# A nanobody against a WYL domain protein

The binder covers a helix near the N-terminus of the target, together with flanking loops and an acidic C-terminal tail. The target is a WYL domain-containing protein from Candidatus Nitrososphaera evergladensis, and the binder is a nanobody with three binding loops, CDR1 to CDR3, on a supporting framework. All structures and effects on binding here are computational predictions, not measurements.

Target sequence: MAYVYHSIDEIIRAAIVSKNIIEFSYHNHDRIAEPHVYGIHNGRKQLLVYQIGGQSSSGNIPGWRRVNVDEMTSARITTQTFAGPRHYPSGQHGSFDEILAVVTYRDEIAE

Starting nanobody: QVQLQESGGGLVQPGGSLRLSCAASGTTSSLLLMGWYRQAPGKERELVASILLGGLTKYAESVEGRFTISRDNVKNTLYLQMNSLKPEDTAMYYCRDMVTQSWGQGTQVTVSS

The predicted pose of the binder on its target:
Amino acid sequence: MAYVYHSIDEIIRAAIVSKNIIEFSYHNHDRIAEPHVYGIHNGRKQLLVYQIGGQSSSGNIPGWRRVNVDEMTSARITTQTFAGPRHYPSGQHGSFDEILAVVTYRDEIAE
Amino acid sequence: QVQLQESGGGLVQPGGSLRLSCAASGTTSSLLLMGWYRQAPGKERELVASILLGGLTKYAESVEGRFTISRDNVKNTLYLQMNSLKPEDTAMYYCRDMVTQSWGQGTQVTVSS
């Protein structure tokens, strides 16, 4: 097997482009989520996800979560897909200083 | 950065088959998400098929069941097996690294009686 480790950055970008559900561990919970907006805020890489499964100690599932990318572990792309952008996330979606990738209805990265 | 070169296009009769190849260079790593696109005269470029490194594939409805995308991670090469070709498959076919958004230069497929 020619096994190649991919960075979390590559995994997130690929999942956003292909609109695949991701699984990852975050703050000791396993999460199943749609990756929507990948960006930088206050010098940290963050991902806005719509969590559809797994566990969370804060908020309802399904629901929007903003996670620090450097705290995500065991990230992988699943076989499940999602349709694309949701109409309006619940609130403070626009607080990224820089956008790195945003999901679109087409299979490409929007900025 | 990554460089993509397609090959294997040509002229084929309806019902025939072709196998396209796309060699990737400029990197030693296998690419995470690759795809084939096509552009027919007067139309926008459209995604035909994509494949994740782990083998998960997607197909346009118009080619599902007839085309098969695959990859050889040792050779860093992407393939498109096209069976049961129809005149409407006539197009320039492009390989793409969908993470970096790099394009190949294209290979022409013409399906004509």
């Amino acid at each position: 097997m020619a096994y190649v480790y991919h960075s979390i950055d590559e995994i997130i970008r690929a999942a956003i482009v292909s609109k695949n559900i991701i699984e990852f561990s975050y703050h000791n919970h396993d999460r199943i989520a749609e990756p929507h907006v990948y960006g930088i805020h206050n010098g940290r890489k963050q991902l806005l996800v719509y969590q559809i499964g797994g566990q969370s100690s804060s908020g309802n599932i399904p629901g929007w979560r903003r996670v620090n990318v450097d705290e995500m572990t065991s990230a992988r792309i699943t076989t499940q897909t999602f349709a694309g952008p949701r109409h309006y996330p619940s609130g403070q979606h626009g607080s990224f200083d820089e956008i790195l990738a945003v999901v679109t209805y087409r299979d490409e990265i929007a900025e | 950065q990554v460089q993509l070169q397609e090959s294997g296009g040509g002229l084929v009769q309806p019902g025939g088959s072709l196998r396209l190849s796309c060699a990737a260079s400029g990197t030693t790593s296998s690419l995470l998400l690759m795809g084939w696109y096509r552009q027919a005269p007067g139309k926008e470029r459209e995604l035909v098929a994509s494949i994740l490194l782990g083998g998960l594939t997607k197909y346009a409805e118009s080619v599902e069941g007839r085309f098969t995308i695959s990859r050889d991670n040792v050779k860093n090469t992407l393939y498109l097996q096209m069976n049961s070709l129809k005149p409407e498959d006539t197009a320039m076919y492009y390989c793409r690294d969908m993470v970096t958004q790099s394009w190949g230069q294209g290979t022409q497929v013409t399906v004509s009686s």

Numbering is sequential along each chain, not by an antibody scheme, and residues are the binder's unless marked as the target's. Each variant is built on the running best, initially the starting nanobody, and compared with it.

## 1. What does p.Ser30Trp/p.Arg96Asn do?

Result: The modelled interaction gets weaker. Ser30 in CDR1 hydrogen-bonds through the backbone to target His6, while Arg96 in CDR3 only grazes target Asp107 and Glu108. The variant has no reliable pose. A bulky tryptophan may crowd the site near His6, but either replacement could be responsible.

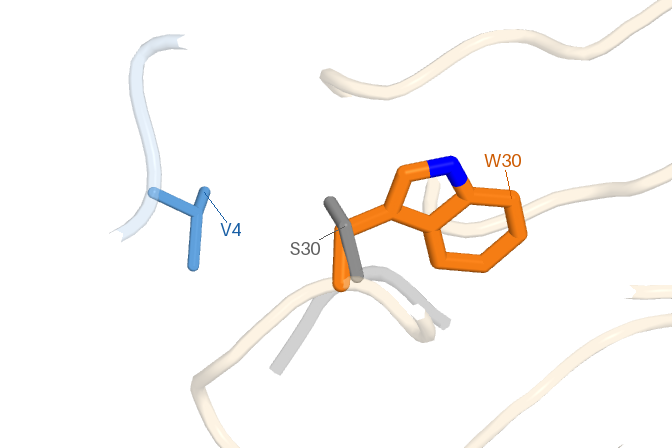
Replacement p.Ser30Trp near target Val4, with the old side chain gray, the new one orange and the target blue. Here and below, any dashes link polar atoms that lie close in one sampled model; only those that persist from model to model count as bonds in the text.

## 2. How does p.Leu32Trp/p.Leu52Pro fare?

Result: It is predicted to diminish binding sharply. Leu32 in CDR1 nestles against target His6, Glu10, Ile11 and Ala14, and Leu52 in CDR2 rests on target Ile77. Tryptophan may be too large and proline may distort CDR2, though the variant's placement is too uncertain to tell.

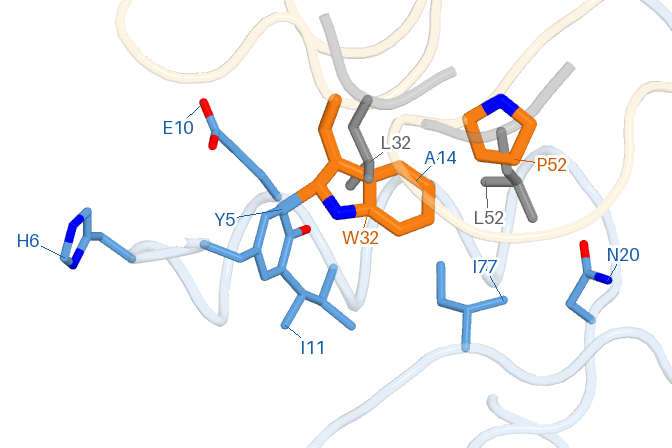
Replacements p.Leu32Trp/p.Leu52Pro with target His6, Glu10, Ile11, Ala14 and Ile77.

## 3. What comes of p.Thr28Asp/p.Arg96Val?

Result: The calculation favors this variant, which becomes the running best. Position 28 in CDR1 has no lasting target contact before or after. Val96 gives up arginine's marginal contacts, and framework Glu44 loses its salt bridge to target Arg106. These contacts do not explain the gain.

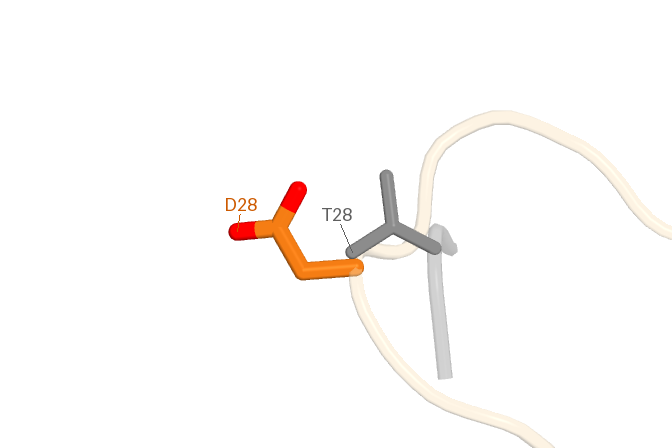
Replacement p.Thr28Asp, with no target residue close enough to draw.

## 4. What is the effect of p.Leu32Gln/p.Val99Leu?

Result: This variant is expected to be a much weaker binder, and it cannot be placed confidently. Glutamine puts a polar amide where Leu32 packs against the target helix. In CDR3, leucine lengthens the side chain where Val99 meets target Arg13 and Ala14. Either could spoil a close fit.

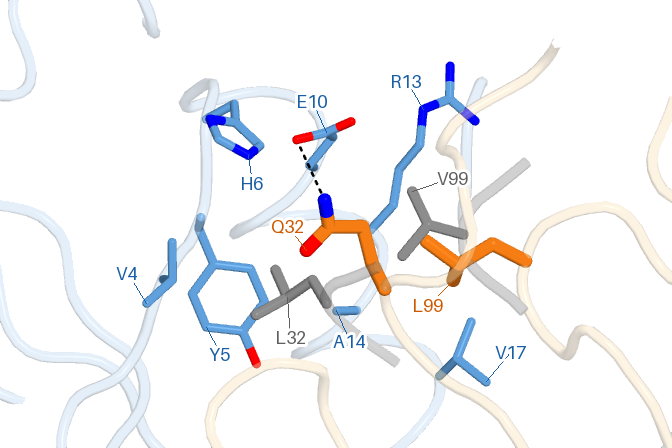
Replacements p.Leu32Gln/p.Val99Leu with target His6, Glu10, Arg13, Ala14 and Val17.

## 5. How does p.Leu33Tyr/p.Ser50Ile compare?

Result: The predicted effect is strongly negative. Leu33 in CDR1 lies against target Ala14, Val17 and Ser18, whereas Ser50 in CDR2 makes no consistent contact. Both replacements add bulk, which may keep the binder from seating on the helix, but no dependable pose emerges.

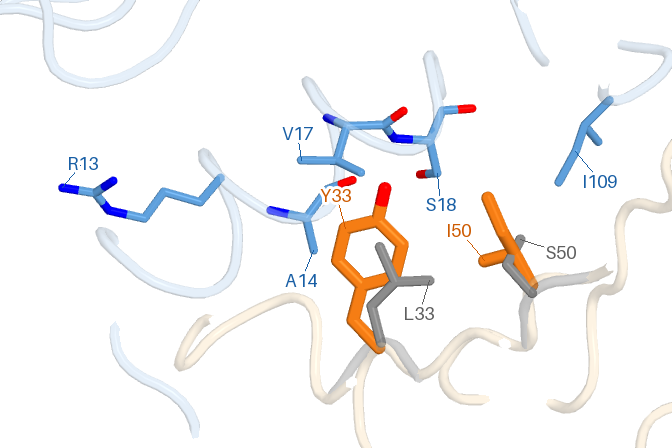
Replacements p.Leu33Tyr/p.Ser50Ile, overlaid on the earlier pose, with target Ala14, Val17, Ser18 and Ile109.

## 6. What happens with p.Ser50Met/p.Val99Glu?

Result: The modelled interaction gets much weaker, leaving the pose uncertain. Val99 offers a compact nonpolar surface to target Arg13 and Ala14. Glutamate could in principle pair with that arginine, but it also brings charge near target Glu10. Enlarging Ser50 may contribute too.

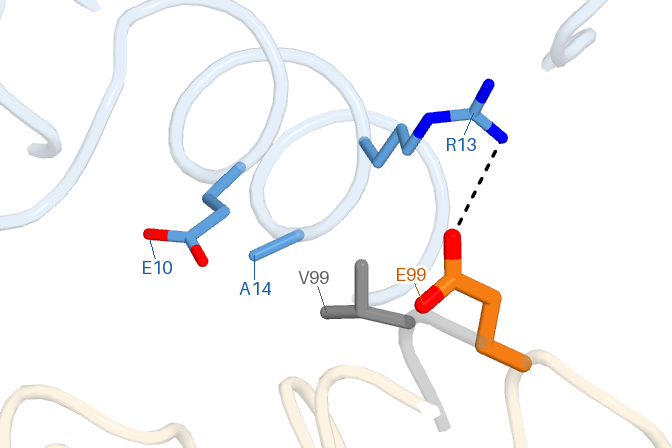
Replacement p.Val99Glu with target Glu10, Arg13 and Ala14.

## 7. What does p.Leu33Glu/p.Lys58Leu do?

Result: The calculation strongly disfavors it and settles on no clear pose. Glutamate places a charge where Leu33 covers target Ala14, Val17 and Ser18, and burying a charge is usually costly. In CDR2, leucine cannot reproduce the hydrogen bond from Lys58 to the backbone of target Ser18.

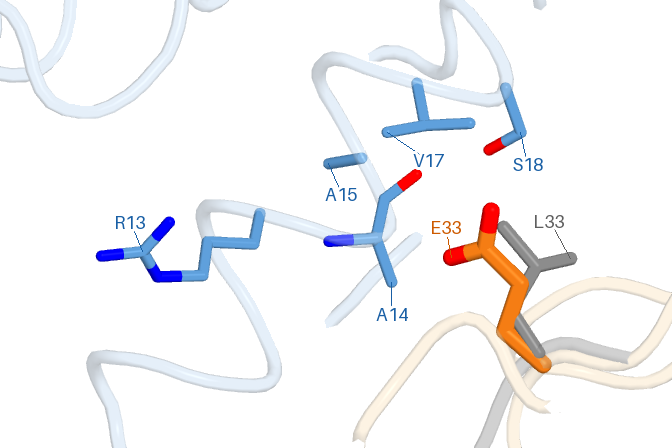
Replacement p.Leu33Glu, overlaid on the earlier pose, with target Ala14, Val17 and Ser18.

## 8. How does p.Leu53Ser fare?

Result: It is predicted to boost binding and is carried forward. Leu53 in CDR2 merely brushes target Val4 and His6, whereas serine hydrogen-bonds to His6. A small polar side chain seems to suit this edge better than a poorly buried leucine. The gain comes even though Ser30 and Lys58 lose their hydrogen bonds to target His6 and Ser18, respectively.

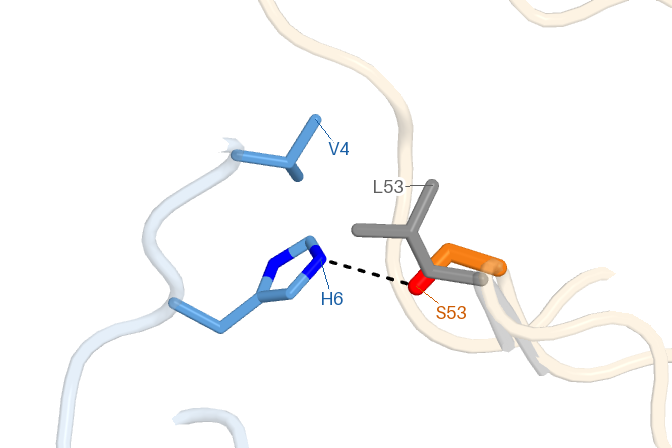
Replacement p.Leu53Ser with target Val4 and His6.

## 9. What comes of p.Ser30Ala/p.Leu52Thr?

Result: A much weaker binder is expected, with no trustworthy pose. Ser30, now against target Val4, loses its hydroxyl. Threonine offers target Ile77 a shorter, more polar partner than Leu52 does. Lost nonpolar packing is a plausible cause, but the two effects cannot be separated.

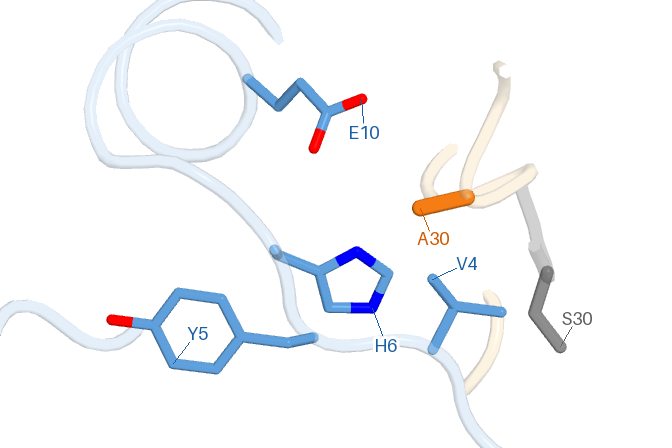
Replacement p.Ser30Ala with target Val4, Tyr5, His6 and Glu10.

## 10. What is the effect of p.Leu31Lys/p.Gly54Pro?

Result: The modelled interaction gets stronger, making this the running best. Leu31 in CDR1 only skims target His6, and neither Lys31 nor position 54 in CDR2 holds a steady contact. Ser30 gains packing against target Glu10 and Leu33 against target Ser18, while Ser53 loses its hydrogen bond. The benefit may be indirect, perhaps from proline stiffening CDR2 or lysine suiting an exposed site.

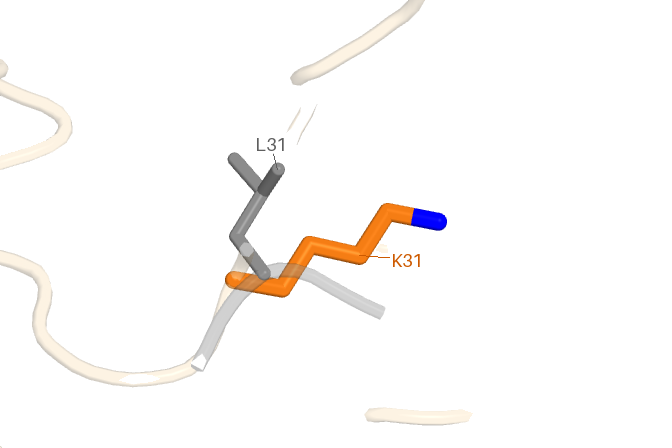
Replacement p.Leu31Lys, with no target residue near enough to draw.

## 11. How does p.Met98Tyr/p.Gln101Ala compare?

Result: The predicted effect is large and negative, and the pose becomes unreliable. In CDR3, Met98 presses on target Val17 and Gln101 on target Ile109. A rigid tyrosine ring may not fit where flexible methionine does, and alanine has little reach toward the tail.

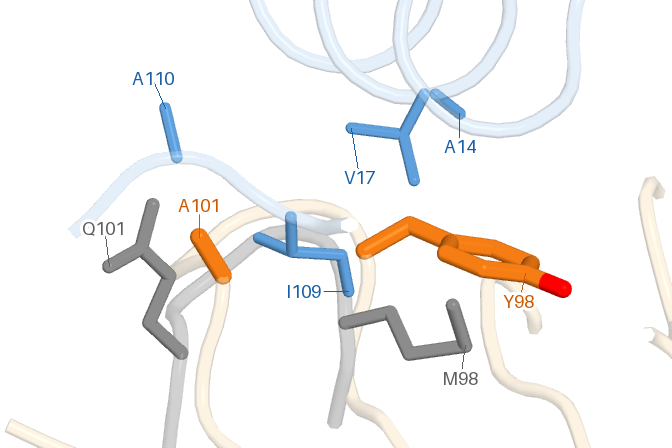
Replacements p.Met98Tyr/p.Gln101Ala with target Ala14, Val17, Ile109 and Ala110.

## 12. What happens with p.Leu32Val/p.Leu52Val?

Result: This variant is predicted to diminish binding. Val32 keeps target His6 and Ala14 but no longer reaches Glu10 or Ile11, while Val52 still touches target Ile77. Elsewhere, Pro54 gains contact with that isoleucine, framework contacts shift along the tail, and Leu56 and Val99 lose target Thr79 and Glu10, respectively. Valine appears too short at position 32, though it is not tested alone.

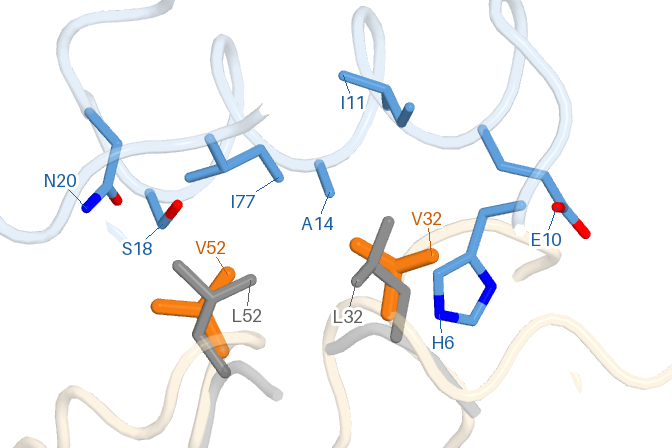
Replacements p.Leu32Val/p.Leu52Val with target His6, Glu10, Ile11, Ala14 and Ile77.

## 13. What does p.Asp28Thr/p.Ser29Leu do?

Result: The predicted effect is positive, and both replacements join the running best. Position 28 returns to threonine and still has no steady contact. Its CDR1 neighbor Leu29 drops serine's faint touch on target Glu10. The contacts offer no explanation, but Asp28 is evidently dispensable here.

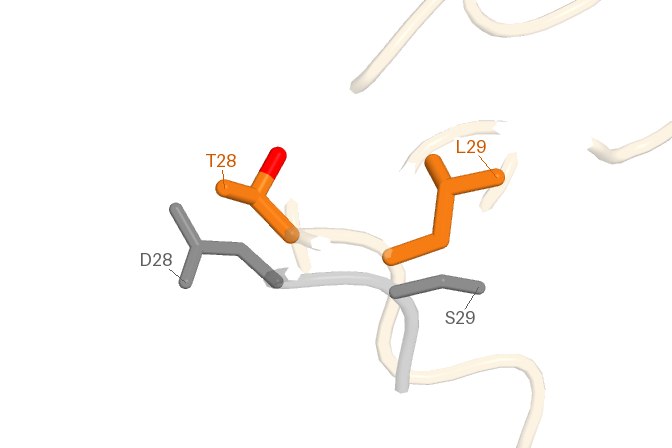
Replacements p.Asp28Thr/p.Ser29Leu, with no target residue close enough to show.

## 14. How does p.Leu56Asn/p.Gln101Glu fare?

Result: Predicted binding is essentially unchanged, so the running best stays. Asn56 in CDR2 meets target Thr79 as leucine does, and Glu101 keeps the contact with target Ile109. Glu44 regains its salt bridge to target Arg106 but also approaches the like-charged target Glu108. Both replaced sites seem to tolerate polar side chains.

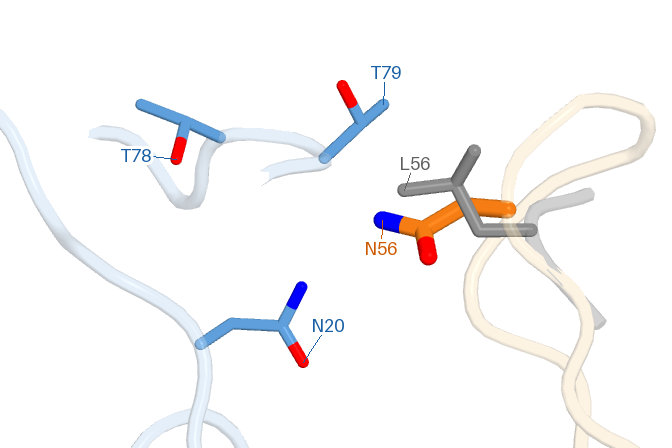
Replacement p.Leu56Asn with target Asn20, Thr78 and Thr79.

## 15. What comes of p.Lys58Leu?

Result: The modelled interaction gets far weaker, with no convincing pose. Lys58 has only a glancing contact with target Lys19 in the running best, which does not account for such a loss. Its earlier bonds to target Ser18 and, in the starting design, Asp107 suggest that these surroundings suit a positive charge better than a hydrophobic group. This replacement alone could also explain variant 7.

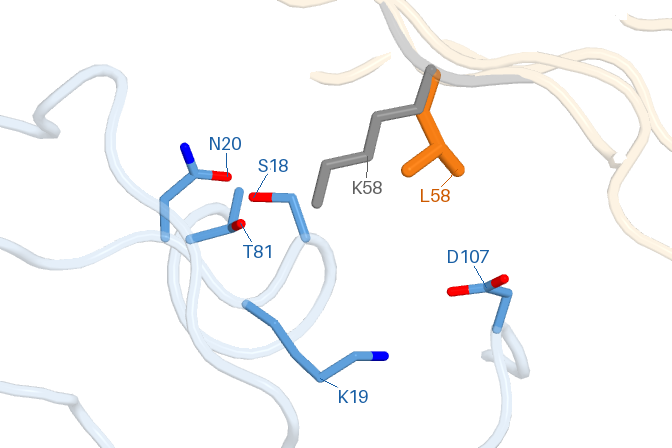
Replacement p.Lys58Leu, overlaid on the earlier pose, with target Ser18, Lys19, Asn20 and Asp107.

## 16. What is the effect of p.Ser30Arg/p.Gln101Lys?

Result: The calculation disfavors this variant. Ser30 packs against and hydrogen-bonds to target Glu10, whereas arginine forms no salt bridge there and only grazes target Val4 and His6. Lys101 retains target Ile109. Leu32 gains target Ile77, but framework Arg45 and Val99 lose packing on target Glu111 and Glu10, respectively. Losing the close serine contact may be the main cost.

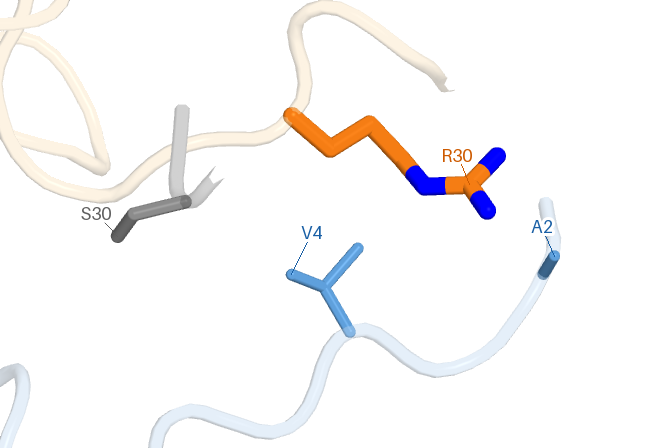
Replacement p.Ser30Arg, with the old binder overlaid on the new pose, near target Ala2 and Val4.

## 17. How does p.Leu32Ile/p.Leu33Pro compare?

Result: It is expected to be a far weaker binder, and its placement is uncertain. Both leucines lie on the target helix, together reaching from its Glu10 to Ser18. Isoleucine branches closer to the backbone, and proline restricts the backbone itself, so either could disturb this packing.

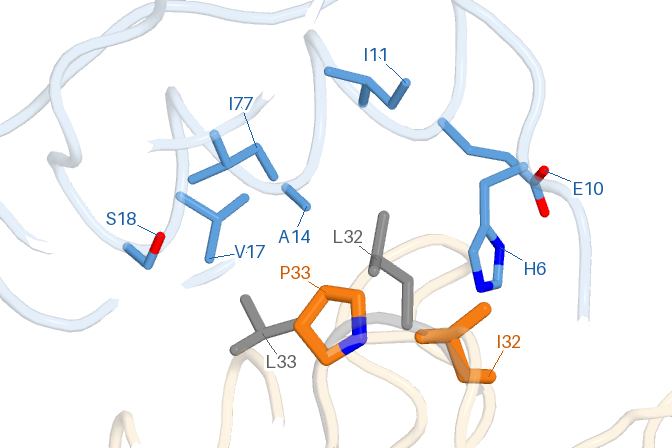
Replacements p.Leu32Ile/p.Leu33Pro, overlaid on the earlier pose, with target His6, Glu10, Ile11, Ala14, Val17 and Ser18.

## Which design comes out best?

Variant 13 does, carrying p.Ser29Leu/p.Leu31Lys/p.Leu53Ser/p.Gly54Pro/p.Arg96Val relative to the start. It is predicted to bind far more strongly than the starting nanobody, and its interface is modelled with confidence.

Final nanobody: QVQLQESGGGLVQPGGSLRLSCAASGTTLSKLLMGWYRQAPGKERELVASILSPGLTKYAESVEGRFTISRDNVKNTLYLQMNSLKPEDTAMYYCVDMVTQSWGQGTQVTVSS

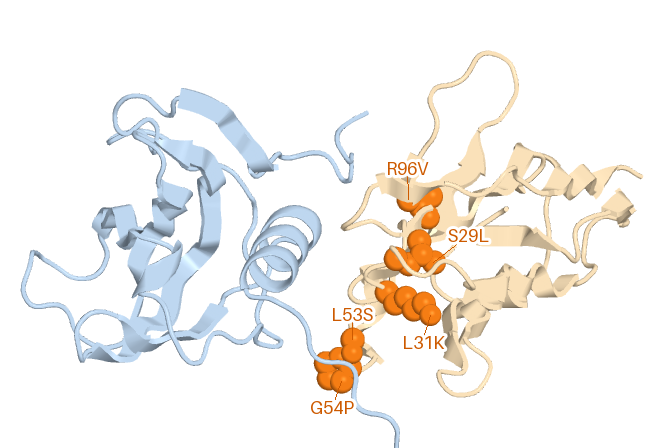
The final complex, with the target pale blue, the binder pale orange and side chains that differ from the start as orange spheres.

## What does this target want from a binder?

The predictions favor close nonpolar packing on the target helix. Leu32 covers target His6, Glu10, Ile11 and Ala14, and Leu33 covers target Ala14, Val17 and Ser18. Flexible Met98 meets target Val17, while compact Val99 meets target Glu10, Arg13 and Ala14. Beside them, Leu52 rests on target Ile77 and the small, polar Ser30 hydrogen-bonds to target Glu10. The framework holds the target's tail, with Tyr37 and Leu47 at its Asp107 and positively charged Arg45 at its Glu111.

The calculations also favor keeping lysine at 58 and having serine rather than leucine at 53, while positions 56 and 101 appear more permissive. The predicted gains come from the margins of the interface, often without a new direct contact.

They argue against making position 58 hydrophobic, and against aromatic bulk, charge, proline or shorter side chains among the core nonpolar residues. Those core positions are only ever changed in paired replacements, so the pattern is firmer than the verdict on any one residue.